The target was a two-component sensor histidine kinase from Actinomycetes, possibly a single domain of the full protein. Its binding site lay across several β-strands and their adjoining loops, and the binder was a nanobody of 116 residues. All structures and binding effects described here were predicted by computation, not measured in a laboratory.

Target sequence: MRESLRTLNASPPALALGVALRADCSAFSDRTGIPAELVVLDQTPPELPSSRSEALVTAVREALLNVEKHAWASAVVVTVGRFGSSITVAVHDDGVGLGEQHRPGIGLTSTADALARLGGSLTVQSDTDGGTAWRARLPC

Starting nanobody: QVQLQESGGGLVQAGGSLRLSCAASGNVSRIALMGWYRQAPGKEREFVAGIWGEFPEYADSVKGRFTISRDNAKNTVYLQMNSLKPEDTAVYYCAALIIREAQWYWGQGTQVTVSS

Residues are numbered sequentially along each chain, not by an antibody scheme. Every substitution was made in the binder, on the current lead, which at first was the starting nanobody.

The first step, I99L+R100L+Q103L, gave far weaker predicted binding than the current lead. In CDR3, I99 had nestled among target A75, V76, V77, H92 and D93, while R100 hydrogen-bonded to target S74 and formed a salt bridge with D94. Leucine at 99 kept only A75 and V77, and leucine at 100 could make neither polar bond. L103 found target S4, but the binder settled in a different position, and CDR1 lost contacts too.

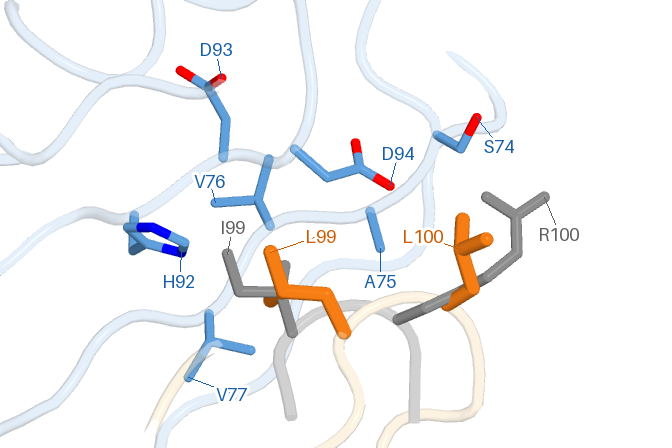
I99L and R100L near target S74, V77, H92 and D94, with old side chains gray, new ones orange and target residues blue. Each close-up shows one of several predicted models, with close polar atoms joined by dashes; the text goes by what most predictions agree on, which may be fewer bonds.

The A32Y+R100E+W104Y variant was predicted to engage the target far less strongly than the current lead did. Glutamate at 100 traded arginine's salt bridge and hydrogen bond for a negative charge against target D94, a likely source of repulsion. Tyrosine at 32 in CDR1 touched target H92 as alanine had, and tyrosine at 104 in CDR3 retained target V39 but lost L41.

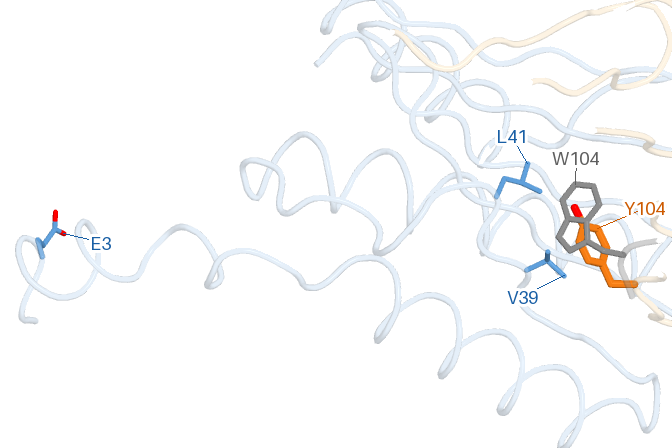
W104Y with target E3, V39 and L41.

A32L+R100K was dropped, with binding predicted to be worse. Lysine preserved the positive charge and the hydrogen bond to target S74, yet lost the salt bridge to D94, perhaps for want of arginine's broad guanidinium group. Leucine at 32 added target V77 to its H92 contact, while the binder's I99 lost target V76, a possible sign of crowding.

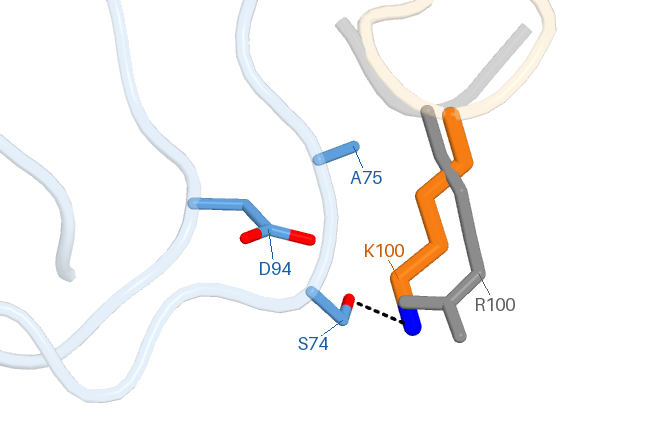
R100K with target S74, A75 and D94.

Against the current lead, R30G+F55G+W104L was computed to be about equivalent and was not adopted. R30 in CDR1 had rested against target D94 and G130 and hydrogen-bonded to the backbone of D129 and G130; glycine kept only a backbone bond to D129. Removing the F55 ring in CDR2 gave up packing against target T123, Q125 and R135, and L104 held target L41 without V39. New contacts elsewhere, including binder L97 with target V77, may have offset these losses.

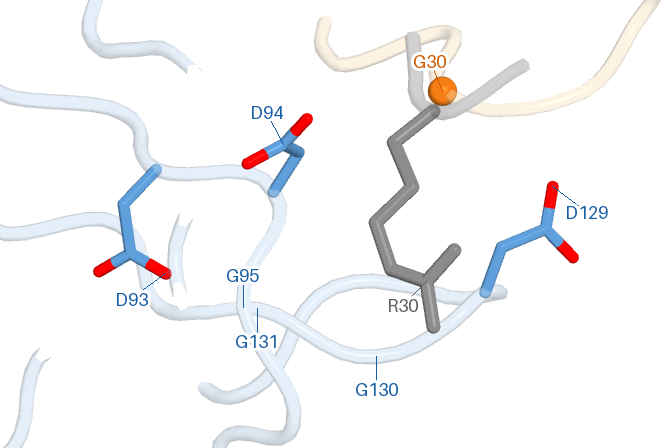
R30G with target D94, D129 and G130.

The P56Q+E57D variant engaged the target about as strongly as the current lead in the model, so the lead stood. In CDR2, the shorter aspartate lost glutamate's hydrogen bond to target T88 but retained the F83 contact and the salt bridges with R135 and R137, suggesting that charge mattered more than that bond. P56 had only grazed target R135, and glutamine made no lasting contact.

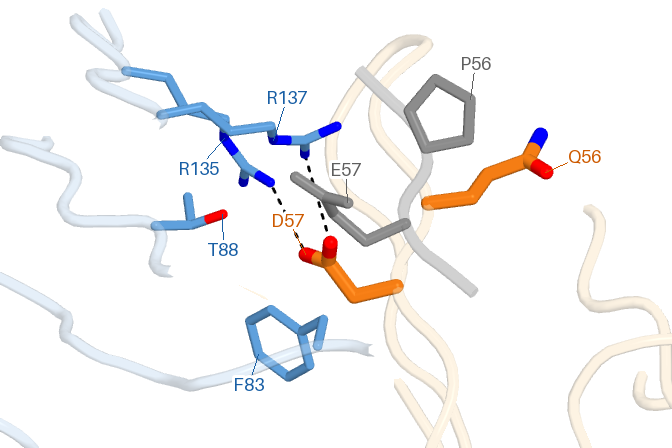
E57D and P56Q with target F83, T88, R135 and R137.

L33M+L97F was set aside for weaker predicted binding. L97 in CDR3 had lain against target V39, and phenylalanine reached V77 as well. Methionine at 33 in CDR1 merely brushed target L41, as leucine had. The contacts did not explain the decline.

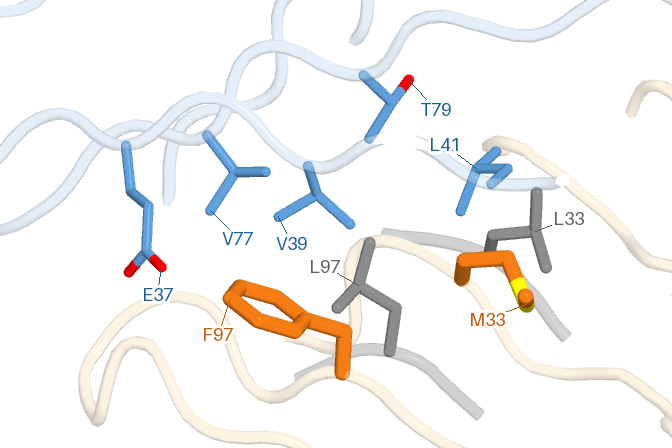
L97F and L33M with target V39, L41 and V77.

E54L+Y105L, compared with the current lead, was predicted to be equivalent and was not kept. E54 in CDR2 had scarcely met target Q125, whereas leucine lay against it and made a hydrogen bond through the backbone, which requires no particular side chain. Position 105 in CDR3 had no persistent target contact with either residue.

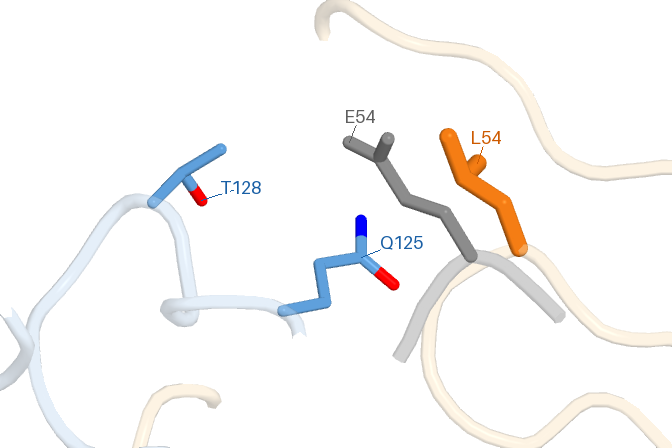
E54L with target Q125 and T128.

The R30Q+L97Y variant was modelled as engaging the target less strongly than the current lead did. Glutamine at 30 still touched target D94 but lost the hydrogen bonds to the D129 and G130 backbone. Tyrosine at 97 spanned target V39 and V77, as phenylalanine had. Since removing R30 had been tolerated in an earlier combination, and both aromatic residues at 97 accompanied declines, the ring was the likelier liability.

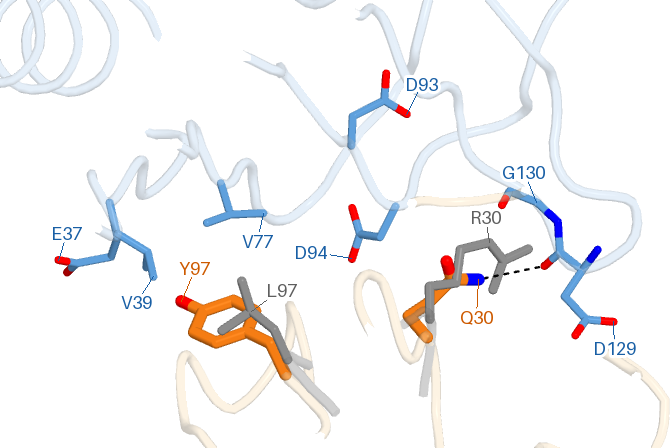
R30Q and L97Y with target V39, V77, D94, D129 and G130.

S29F+R30G+W104L was a keeper, predicted to bind better, and became the current lead. The substituted residues themselves gained little: F29 in CDR1 skimmed target D129 where serine had made no lasting contact, G30 gave up all of arginine's contacts, and L104 kept only target L41. Elsewhere, binder Y58 gained a backbone-to-backbone hydrogen bond with target G84, and L97 reached target V77, so the benefit may have been indirect. The earlier R30G+F55G+W104L had only tied, which pointed to adding F29, retaining F55, or both.

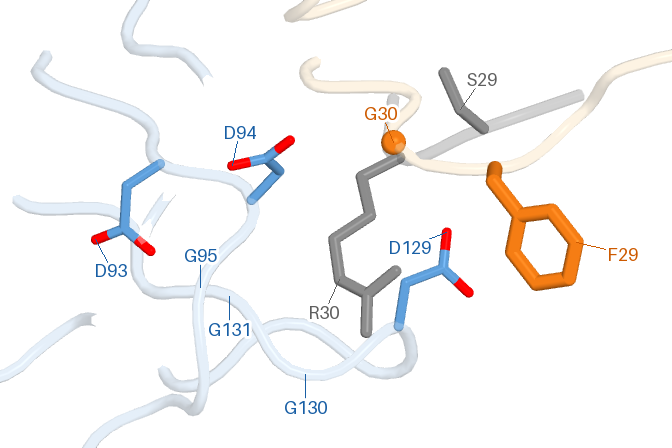
R30G and S29F with target D94, D129 and G130.

Relative to this new lead, E57D+I99L+A102S was weaker in prediction. Aspartate again kept the salt bridges to target R135 and R137 while losing the bond to T88, and serine at 102 in CDR3 touched target E37 as alanine had. Leucine at 99 again lost target V76, and binder L97 slipped off V77. Because E57D had been tolerated before, suspicion fell mainly on the loss of isoleucine's β-branched shape, although serine could not be excluded.

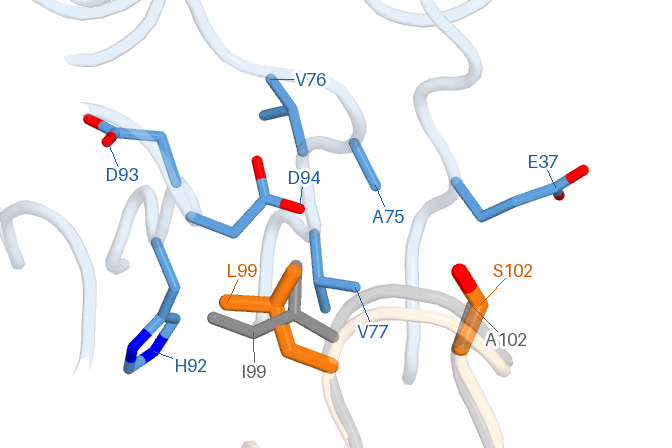
I99L and A102S with target E37, V76, V77 and H92.

The A32N+G53R+Y58M variant was computed to engage the target much less strongly than the current lead did. Arginine at 53 in CDR2, where glycine had hardly touched target Q125, formed a salt bridge with target D127 and a hydrogen bond to the G130 backbone. However, the binder sat differently: N32 left target H92, M58 lost the backbone bond to G84, and binder W52 lost target L41 and F83. The new polar bonds apparently could not pay for the disrupted packing.

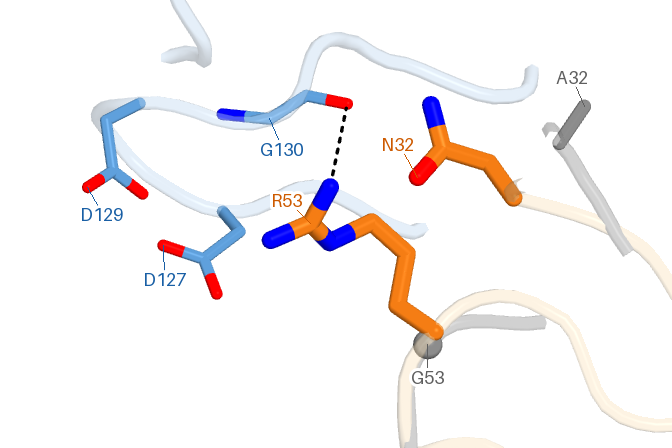
G53R and A32N with target D127, D129 and G130, the old binder laid onto the new pose.

Y58R+R100Y was discarded, its predicted binding being worse. Tyrosine at 100 only grazed target A75, forfeiting arginine's bonds to S74 and D94. Arginine at 58 in CDR2 lost the backbone bond to target G84 and barely reached F83. As methionine had also lost that bond, tyrosine may have helped hold the backbone in place.

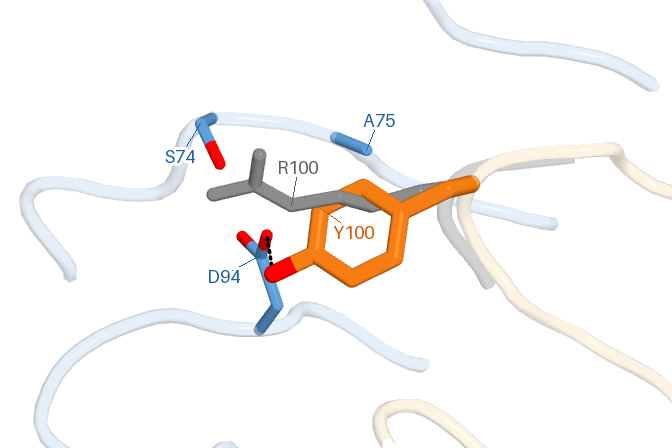
R100Y with target S74, A75 and D94.

E54F+E57Y+A102V versus the current lead was far weaker by prediction. Tyrosine at 57 lay against target F83, T88 and R135 and hydrogen-bonded to R135, but a neutral ring could not replace the salt bridges to R135 and R137. F54 exchanged a backbone bond to target Q125 for packing, and V102 added target L5 to its E37 contact. Meanwhile binder I99 lost target V76 and V77, so both charge pairing and hydrophobic fit appeared to suffer.

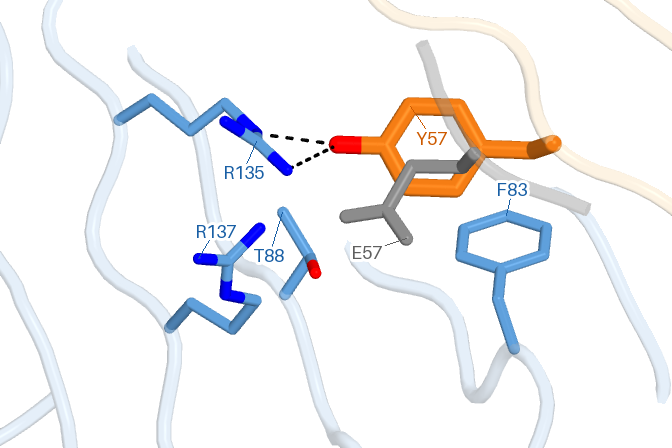
E57Y with target F83, T88, R135 and R137.

The W52L+E54G variant was predicted to engage the target more strongly than the current lead did, and replaced it. In CDR2, leucine retained tryptophan's contacts with target L41 and H92 but not F83, and glycine lost the backbone bond to target Q125. Binder E57 also lost its bond to target T88, L97 left V77, and L104 left L41. The contacts thus offered no explanation, though a smaller side chain and a more flexible loop might have relieved strain.

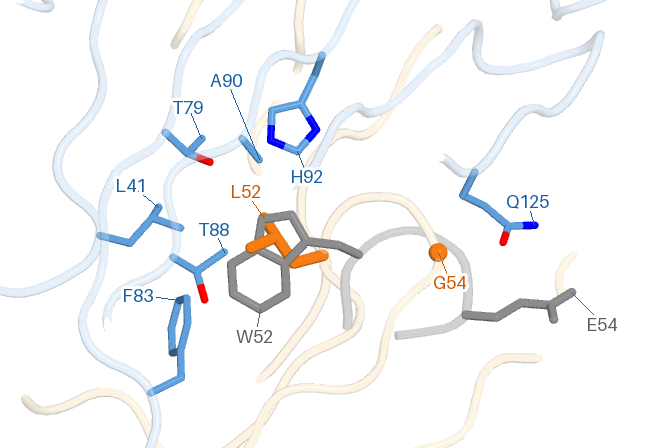
W52L and E54G with target L41, F83, H92 and Q125.

A32L+E57T+Y58R was rejected, with worse binding expected. Threonine at 57 kept target F83 but lost the salt bridges to R135 and R137, and arginine at 58 again lost the bond to G84. Leucine at 32 once more reached target V77, while binder I99 lost target A75 and V76 and R100 lost its bond to S74. This repetition supported the idea that leucine at 32 crowded CDR3.

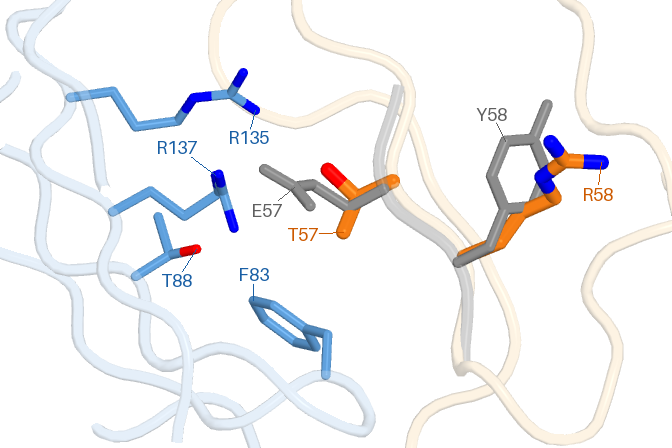
E57T and Y58R with target F83, T88, R135 and R137.

Set against the current lead, L52W+L104W was predicted to be weaker. The restored W52 spread over target L41, T79, V80, F83, T88 and A90 and hydrogen-bonded to T79 and H92, where leucine had touched just L41 and H92. W104 reached target L41, which L104 no longer did. The richer contacts did not account for the result; the bulk of one or both tryptophans may have carried a cost.

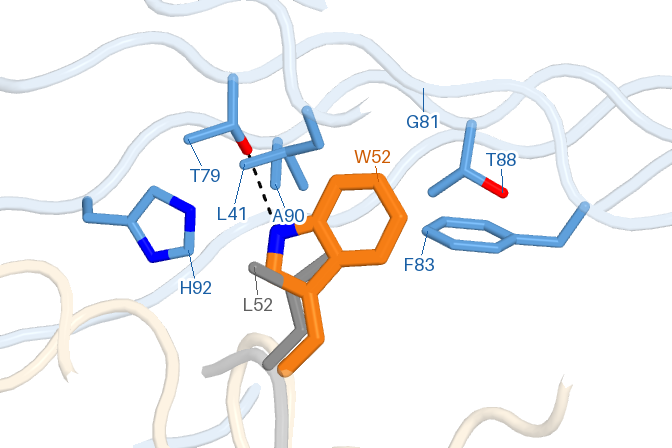
L52W with target L41, T79, F83, T88 and H92.

The best design overall therefore carried S29F+R30G+W52L+E54G+W104L. It was predicted to bind far better than the starting nanobody, with a confidently modelled interface, although no step isolated any one substitution.

Final nanobody: QVQLQESGGGLVQAGGSLRLSCAASGNVFGIALMGWYRQAPGKEREFVAGILGGFPEYADSVKGRFTISRDNAKNTVYLQMNSLKPEDTAVYYCAALIIREAQLYWGQGTQVTVSS

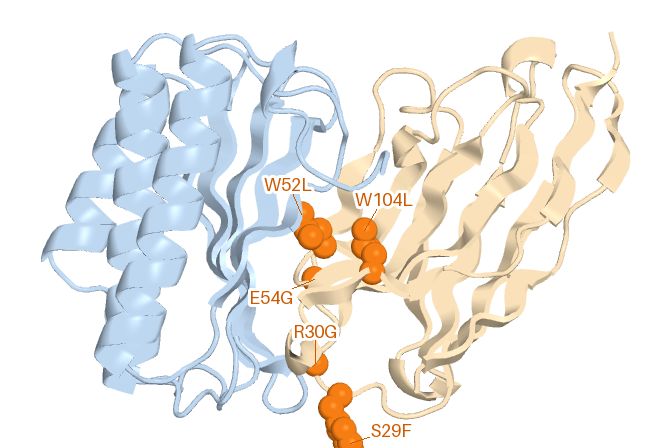
The final complex, with the target pale blue, the binder pale orange and side chains that differ from the start as orange spheres.

The predictions favored a binder with charged anchors on either side of compact hydrophobic packing. They favored arginine at binder position 100, paired with target D94 and S74, and an acid at 57, facing target R135 and R137; glutamate was retained there, and aspartate appeared tolerable. Between these, they favored isoleucine at 99 against target A75, V76, V77, H92 and D93, leucine at 97 against V39, alanine at 32 against H92, and leucine at 52 against L41 and H92. Binder F55 covered target T123, V124, Q125 and R135, Y58 bonded to the G84 backbone, and A102 met E37. The framework contributed Y37 at target L41, F47 at F83, and D60 at G84 and S85.

The predictions disfavored combinations that replaced R100, even with lysine, removed the charge at 57, exchanged I99 for leucine, replaced Y58, enlarged A32, put an aromatic ring at 97, or restored both tryptophans at 52 and 104. On this target, added bulk and extra contacts were poor guides to predicted binding, and both gains came with trimming large side chains while the anchors stayed in place.